The starting design was a 63-residue minibinder set against a peptidyl-prolyl cis-trans isomerase from the Terrabacteria group. Every structure and outcome here is a computed prediction, and none has been tested by experiment.

Target: MGLALAAASFSLAACGASSSASGEGSASTSSSSSDTSSDSSTISDATDTSDQPTGPYASGVHHATIEVTDYGTISVALNANVAPITVSNFADLVEQGFYNGLTFHRVVKDFMIQGGDPNGDGTGGSDTTIKGEFSANGVKNDIAHVRGTISMARSSDYNSASSQFFIVQKTAASLNGRYAAFGNVTDGMDVVDAIVDATADKGDSNGILPKEDQPVIASITMVD

Starting binder: MTEEEILDELEKNQPEFMKVIDEYFDDPEEKKTEKKAFYFALKDIGDKNYLKDFLKYLKENKK

A model of the two together, with the target as the first chain:
């Protein structure tokens, strides 16, 4: 179910997510038992000042599918080698079911489709904002905003993205270096185009669609 | 919004952007899509540094 209550996202995910990995405990307990225990759930505590994520989406290229009710499937590759904070946040929200039942609330023909807002009007988002992984904010990110790029929406604060994302329909170089692009569509731009064709003329002057016309994200699934 | 309405707003309120577009882009279709992207991004973030940052990106990547 899933509403944005993402309480799971706040299982103090920062607590859980920011700490995993290293796994090397010292020894000292008893036991020699026979065999290894593999214990990869070690959690760093709240004094961690690193802005690097440590979970399973902290590096590498990962894949997700976005099922849009009545329109079809959009498949994306997410590049955590370039945007590790952004990909980790997106994938964690996906695994919590945060996006399921949300919508593409904003559509602008020959530009992009935008979704992931639990309020469905551009004002909402998940509870945690992330650092903006783009060059205007001092972070190298060379992913260009071309047709098929997936990127994070934000307000004027460079560190204000949380859950809203957009998929570029037509190349928009003026966004480069100012938005955290984090991947690209590998299949399903025909679905994006169909959404635009069916809905873009119904939006207000900012492209926000009436609620009843907003395509529904039935689910997003990590399929790595 | 129509492309004419976007162009009219940009000519009225963003003449320096229009000069930057003419300086760095030649293809009319690219100019149209960049004008639309710039118009909506500026409305979304209201950031007066947006043109400066775009020009910096163009200098680093178009040259």
């Amino acid at each position: 179910m899933g509403l944005a209550l993402a309480a799971a996202s706040f299982s103090l995910a920062a607590c859980g997510a920011s700490s995993s990995a290293s796994g090397e405990g010292s020894a000292s307990t008893s036991s020699s038992s026979s065999d290894t225990s593999s214990d990869s759930s070690t959690i760093s505590d709240a004094t961690d000042t690193s802005d690097q994520p440590t979970g399973p989406y902290a590096s590498g290229v990962h894949h997700a599918t976005i099922e849009v009710t009545d329109y079809g499937t959009i498949s994306v590759a997410l590049n955590a080698n370039v945007a590790p904070i952004t990909v980790s946040n997106f994938a964690d929200l996906v695994e919590q079911g945060f996006y399921n039942g949300l919508t593409f609330h904003r559509v602008v023909k020959d530009f992009m489709i935008q979704g992931g807002d639990p309020n469905g009007d551009g004002t909402g988002g998940s509870d945690t904002t992330i650092k903006g992984e783009f060059s205007a904010n001092g972070v190298k990110n060379d992913i260009a905003h071309v047709r098929g790029t997936i990127s994070m929406a934000r307000s004027s604060d460079y560190n204000s993205a949380s859950s809203q994302f957009f998929i570029v329909q037509k190349t928009a170089a003026s966004l480069n270096g100012r938005y955290a692009a984090f991947g690209n569509v590998t299949d399903g731009m025909d679905v994006v185009d169909a959404i635009v064709d069916a809905t873009a003329d119904k939006g207000d002057s900012n492209g926000i669609l009436p609620k009843e016309d907003q395509p529904v994200i039935a689910s997003i699934t990590m399929v790595d | 919004m129509t492309e004419e309405e976007i162009l009219d707003e940009l000519e009225k309120n963003q003449p320096e952007f229009m000069k930057v577009i003419d300086e760095y882009f030649d293809d009319p279709e690219e100019k149209k899509t960049e004008k639309k992207a710039f118009y909506f991004a500026l409305k979304d973030i209201g950031d007066k540094n947006y043109l400066k940052d775009f020009l910096k990106y163009l200098k680093e990547n178009k040259k």

Below, residues numbered above 100 are the target's and the rest are the binder's. The binder's third helix laid Lys36, Ala37 and Phe40 against a hydrophobic patch around Phe111, while Glu34 hydrogen-bonded to the backbone of a short target helix. Its fourth helix ran past Ser174 and Arg178. Each variant was made from the working design, the best so far, and compared with it.

## Variant 1: Asp44 and Tyr50

Glutamine went in place of Asp44, which formed a salt bridge with the target's Arg106, and aspartate in place of Tyr50, which lay against Ser174 and Arg178 and hydrogen-bonded to the Ser174 backbone. The pair was predicted to impair binding and was dropped. No reliable pose emerged; losing either the charge pair or the ring could have been responsible.

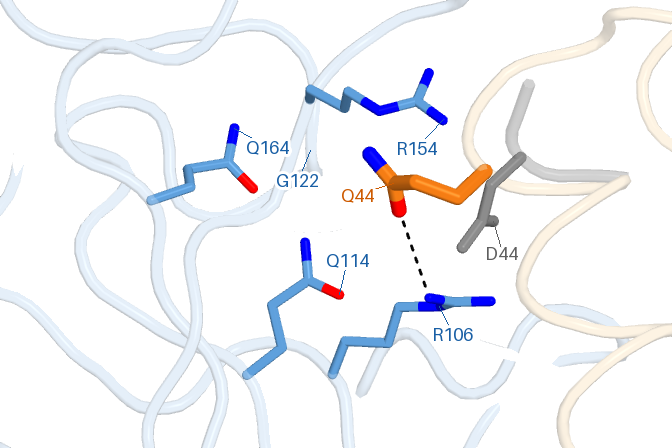
Glutamine in place of Asp44 near Arg106 and Arg154, with the old side chain gray, the new one orange and target residues blue. These views use one predicted model apiece and draw its polar contacts as dashes; the text counts only contacts that most of the models share.

## Variant 2: Ala37 and Ile45

This variant had methionine in place of Ala37, which touched Phe111 and Ala172, and threonine in place of Ile45, which touched Arg154, Ser156 and Tyr179. By the model, it was far less likely to bind. Its placement was uncertain, but methionine may have crowded a space suited to alanine's methyl group.

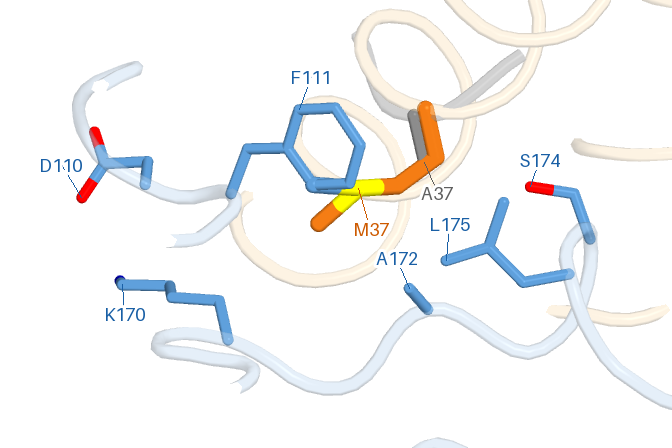
Methionine in place of Ala37, with the target's Phe111, Ala172 and Leu175.

## Variant 3: Asn49 and Tyr50

Glutamate was put in place of Asn49, which only grazed Arg178, and methionine in place of Tyr50, the ring beside Ser174 and Arg178. Predicted to bind more tightly, this became the working design. Glu49 remained peripheral, Met50 rested on Arg178 alone, and the backbone of the binder's Phe38 gained a hydrogen bond to Ser174. Flexible methionine may have suited the arginine's hydrocarbon stem, though the added negative charge could also have helped.

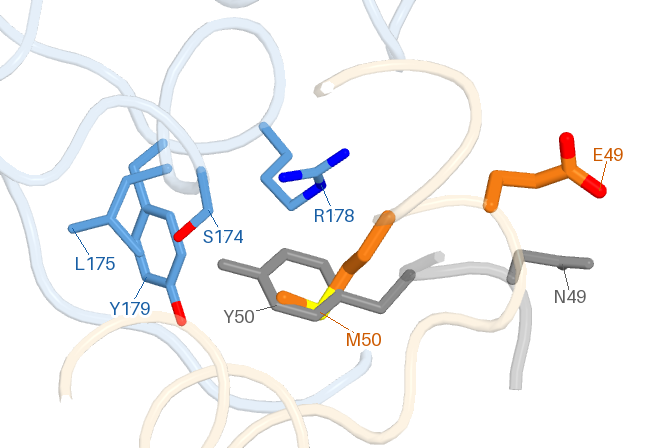
Methionine in place of Tyr50 and glutamate in place of Asn49, near Ser174 and Arg178.

## Variant 4: Met1 and Tyr57

Histidine in place of Met1, which rested on Ser205, accompanied serine in place of Tyr57, which rested on Asn176. The combination was predicted to be very damaging. The model could not settle on a pose, so lost packing at either site was only a possible cause.

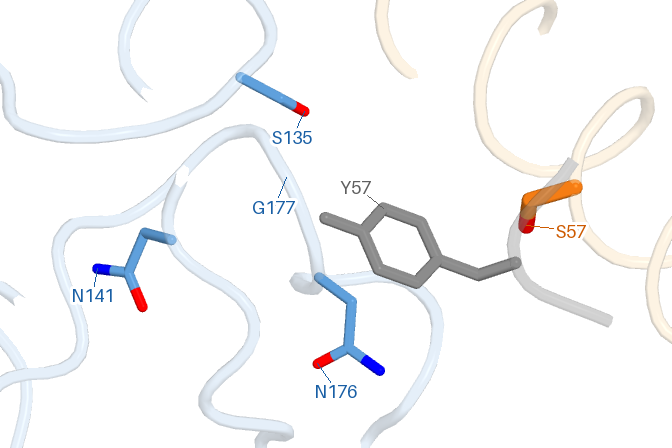
Serine in place of Tyr57, laid onto the earlier design's pose near Asn176.

## Variant 5: Glu49 and Met50

Next came aspartate in place of Glu49, at the fringe of Arg178, and glutamine in place of Met50, which leaned on that arginine. Binding was predicted to be weaker, so Glu49 and Met50 stayed. Both new residues kept similar contacts, but the binder's Ile45 lost touch with Arg154. A polar amide may have covered the arginine's stem less well than methionine.

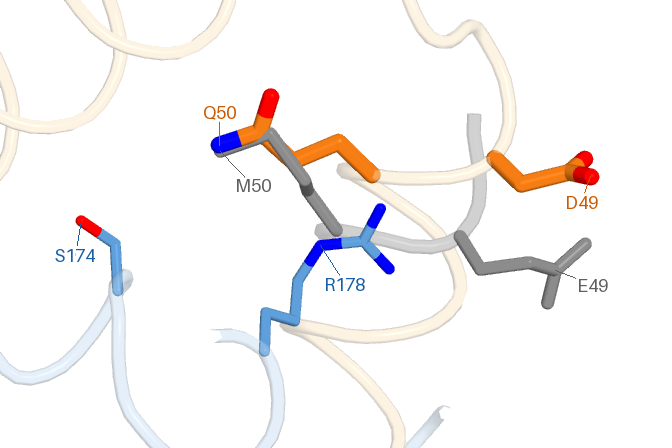
Glutamine in place of Met50 and aspartate in place of Glu49, with Ser174 and Arg178.

## Variant 6: Thr33 and Tyr57

The changes were histidine in place of Thr33, which touched Lys170, and leucine in place of Tyr57, next to Asn176. They were predicted to impair binding severely, and no dependable structure resulted. Removing Tyr57 had again accompanied a large setback, suggesting a role for its ring without isolating it.

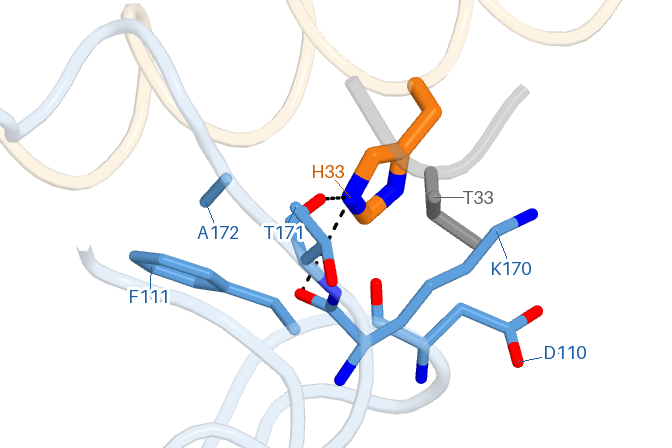
Histidine in place of Thr33, near Lys170, Thr171 and Asp110.

## Variant 7: Ala37 and Phe40

Valine stood in place of Ala37, beside Phe111 and Ala172, and tyrosine in place of Phe40, which contacted Val108, Phe111 and Asn206. The model rated this variant much less likely to bind and could not place it reliably. Branched valine is bulkier than alanine and less comfortable in a helix, either of which might have mattered.

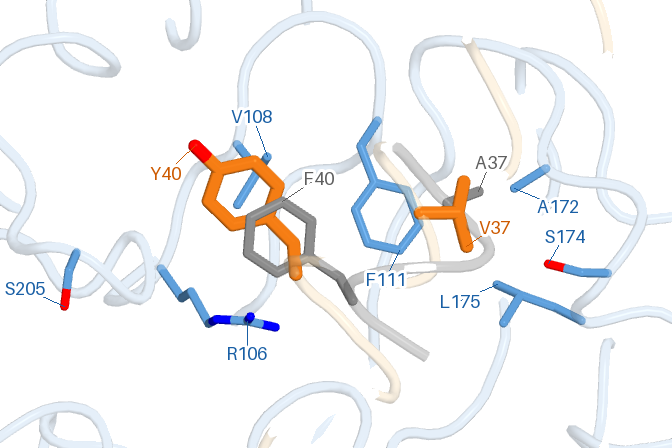
Tyrosine in place of Phe40 and valine in place of Ala37, with Val108, Phe111 and Ala172.

## Variant 8: Phe40 and Met50

Here leucine was in place of Phe40, on the Val108 and Phe111 patch, and phenylalanine in place of Met50, on Arg178. Much weaker binding was predicted, with no trustworthy pose. Leucine may have covered the patch poorly, although the change at 50 could also have contributed.

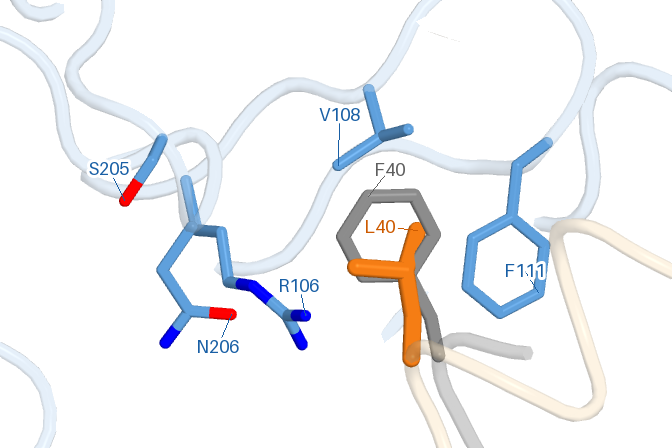
Leucine in place of Phe40, near Val108, Phe111 and Asn206.

## Variant 9: Phe38 and Phe54

Asparagine went in place of Phe38, which touched Ser174 and bonded to it through the backbone, and alanine in place of Phe54, which covered Ala173 and Ser174. This was predicted to be highly damaging. The binder's position was unresolved; removing both rings plausibly weakened its own core as well as the interface.

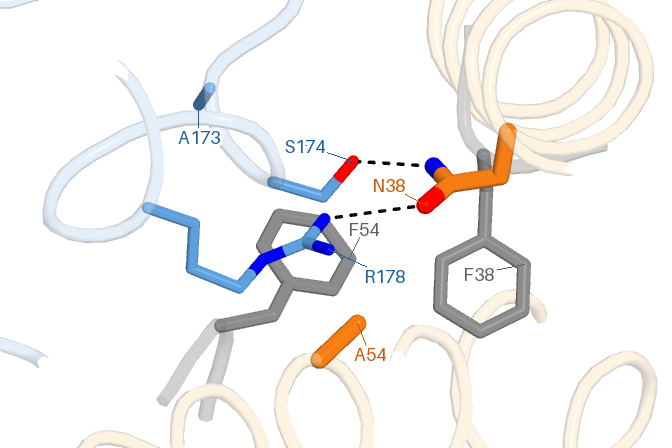
Asparagine in place of Phe38 and alanine in place of Phe54, near Ala173 and Ser174.

## Variant 10: Phe40 and Ile45

Tyrosine in place of Phe40, on Val108, Phe111 and Asn206, was paired with threonine in place of Ile45, near Arg154, Ser156 and Tyr179. The pair was predicted to improve binding and was carried forward. Tyr40 kept the ring's contacts and added a hydrogen bond to the Ser205 backbone, a possible source of the gain. Thr45 lay against Arg154 and Ser155, while Phe38 lost its bond to Ser174. Both changes had appeared in variants 2 and 7, which pointed to the larger residues at 37 as the likely problem there.

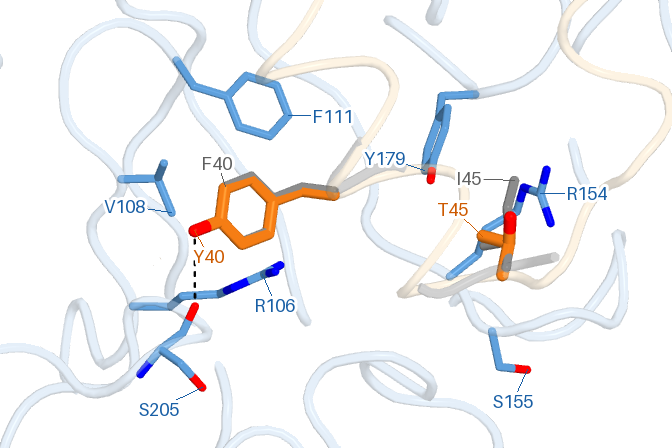
Tyrosine in place of Phe40 and threonine in place of Ile45, with Phe111, Arg154, Ser155 and Ser205.

## Variant 11: Glu34 and Lys43

Asparagine was tried in place of Glu34, which lay on Ala172 and Ala173 and bonded to the backbone of Ala173 and Ser174, with arginine in place of Lys43, which bonded to Asn206. The variant was predicted to bind far more weakly. Asn34 kept the backbone bonds but lost the packing, and Arg43 switched to Ser205. New contacts from Thr33 to Thr171 and Ala37 to Leu175 did not compensate. Glutamate's charge may have mattered, since the start of a helix, as at Ala173, favors negative groups.

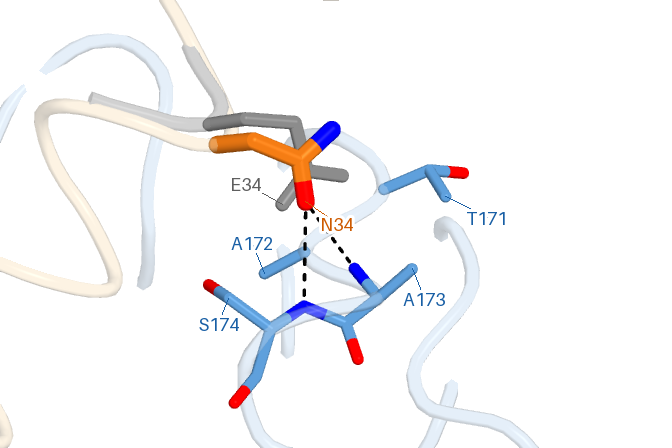
Asparagine in place of Glu34, with Ala172, Ala173 and Ser174.

## Variant 12: Met1 and Glu34

This variant carried phenylalanine in place of Met1, next to Ser205, and glutamine in place of Glu34, at the start of the target helix. It was far less likely to bind, by the model. Phe1 found no lasting contact, Gln34 bonded to the backbone of Thr171 and Ala173 without the former packing, and Asp53 no longer lay against Arg178. Glutamine has glutamate's length, so charge was again a suspect, alongside the loss of Met1.

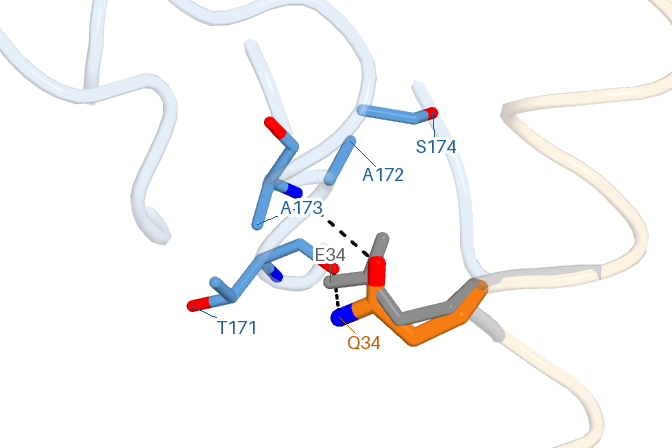
Glutamine in place of Glu34, near Thr171, Ala173 and Ser174.

## Variant 13: Asp53

The sole change was serine in place of Asp53, which had formed a salt bridge with Arg178 and packed against it. It was predicted to be advantageous and entered the working design. Ser53 still touched the arginine and hydrogen-bonded to it. With the binder's acidic Asp47 and Glu49 nearby, another negative charge may have been unnecessary.

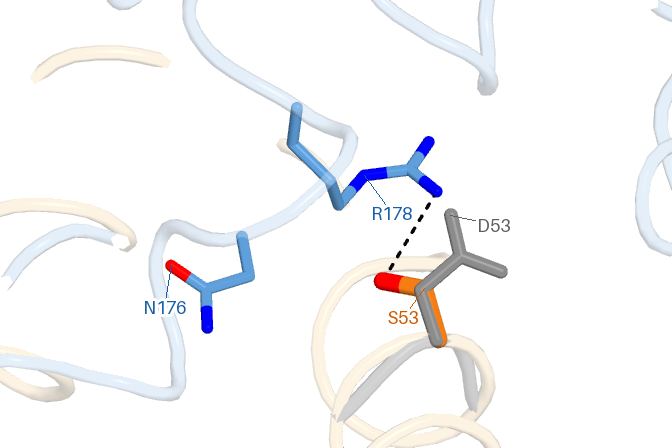
Serine in place of Asp53 near Asn176 and Arg178, with the old binder laid onto the new pose.

## Variant 14: Ala37 and Lys43

Phenylalanine went in place of Ala37, facing Phe111 and Ala172, and serine in place of Lys43, the partner of Asn206. Predicted binding was greatly impaired, and the model found no convincing arrangement. Crowding at 37 again fitted the result, though the lost lysine bond may have added to it.

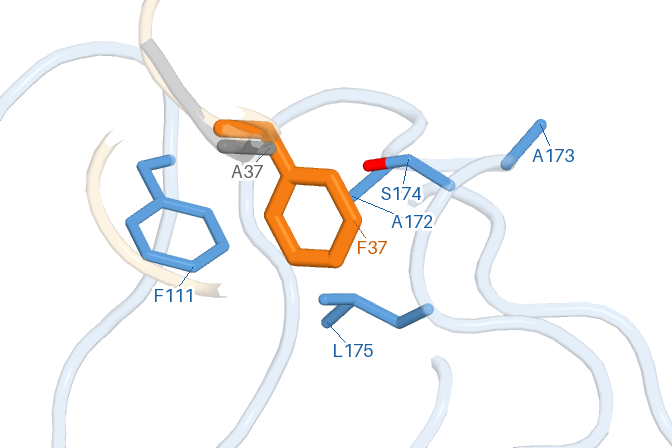
Phenylalanine in place of Ala37, laid onto the earlier design's pose among Phe111, Ala172 and Leu175.

## Variant 15: Glu49 and Phe54

Lysine in place of Glu49, at the edge of Arg178, came with tyrosine in place of Phe54, over Ala173 and Ser174. Together they were predicted to be strongly damaging. Lys49 had no stable partner, and Tyr54 touched only Ser174. Asp47 and Ser53 lost their packing against Arg178, as did Tyr57 against Ala173. Charge repulsion or an awkward hydroxyl may have shifted the fourth helix.

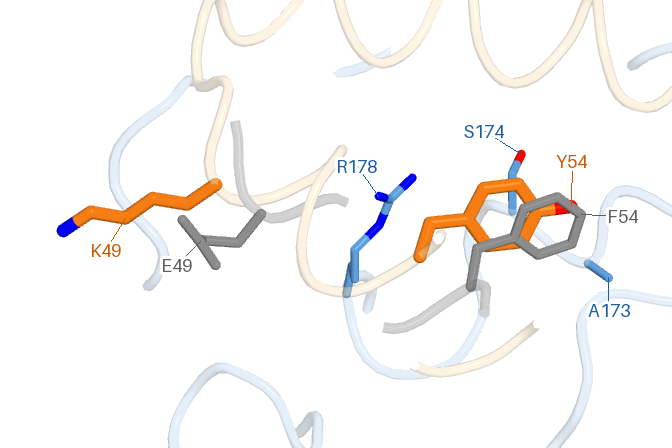
Tyrosine in place of Phe54 and lysine in place of Glu49, with Ala173, Ser174 and Arg178.

## Variant 16: Phe25 and Lys35

Leucine was put in place of Phe25, in a loop, and methionine in place of Lys35, in the third helix; neither old residue consistently touched the target. The variant was more likely to bind, by the model, and was kept. The new residues also stayed clear, so any effect was probably indirect. Thr33 gained a hydrogen bond to the Asp110 backbone and Glu34 another to Ser174, but Glu29 approached the like-charged Asp110. Packing was lost between Ala37 and Ala172, Phe38 and Ser174, and Tyr57 and Asn176. These mixed shifts did not clearly explain the gain.

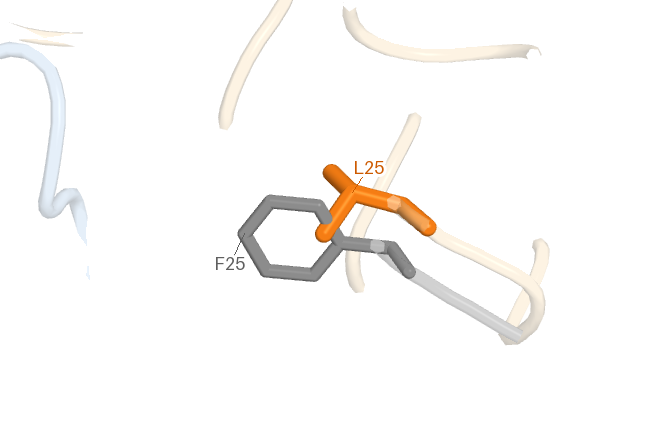
Leucine in place of Phe25, with no target residue close enough to be drawn.

## The resulting design

Variant 16 was the best overall, with a confidently modelled interface and much tighter predicted binding than the start. Its new residues were Leu25, Met35, Tyr40, Thr45, Glu49, Met50 and Ser53.

Final binder: MTEEEILDELEKNQPEFMKVIDEYLDDPEEKKTEMKAFYYALKDTGDKEMLKSFLKYLKENKK

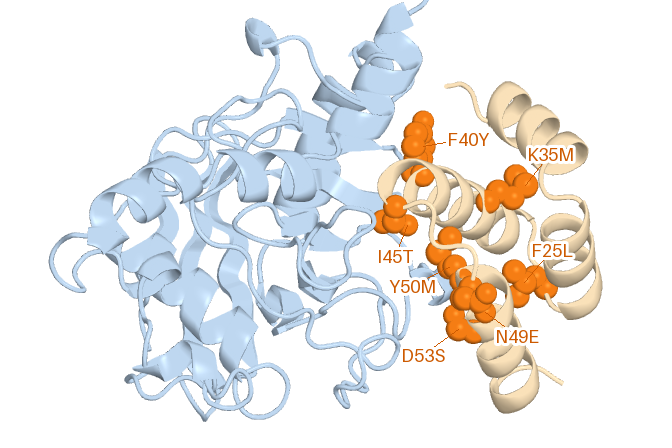
The whole final complex, with the target pale blue, the binder pale orange and side chains that differ from the start as orange spheres.

Since most changes came in pairs, the lessons for single positions were largely inferences. The predictions favored a third helix with small alanine at 37 and an aromatic ring at 40 on the target's Phe111 patch, the ring preferably a tyrosine reaching Ser205. They favored glutamate at 34 against the target helix, aspartate at 44 opposite Arg106, and threonine at 45 beside Arg154. Around the target's Arg178, the preferred set was acidic residues at 47 and 49, methionine at 50 and serine at 53, with Phe54 and Tyr57 covering Ala173. They disfavored variants that enlarged Ala37, neutralized Glu34 or Asp44, put a positive charge at 49, or replaced Met1, Lys43, Phe54 or Tyr57.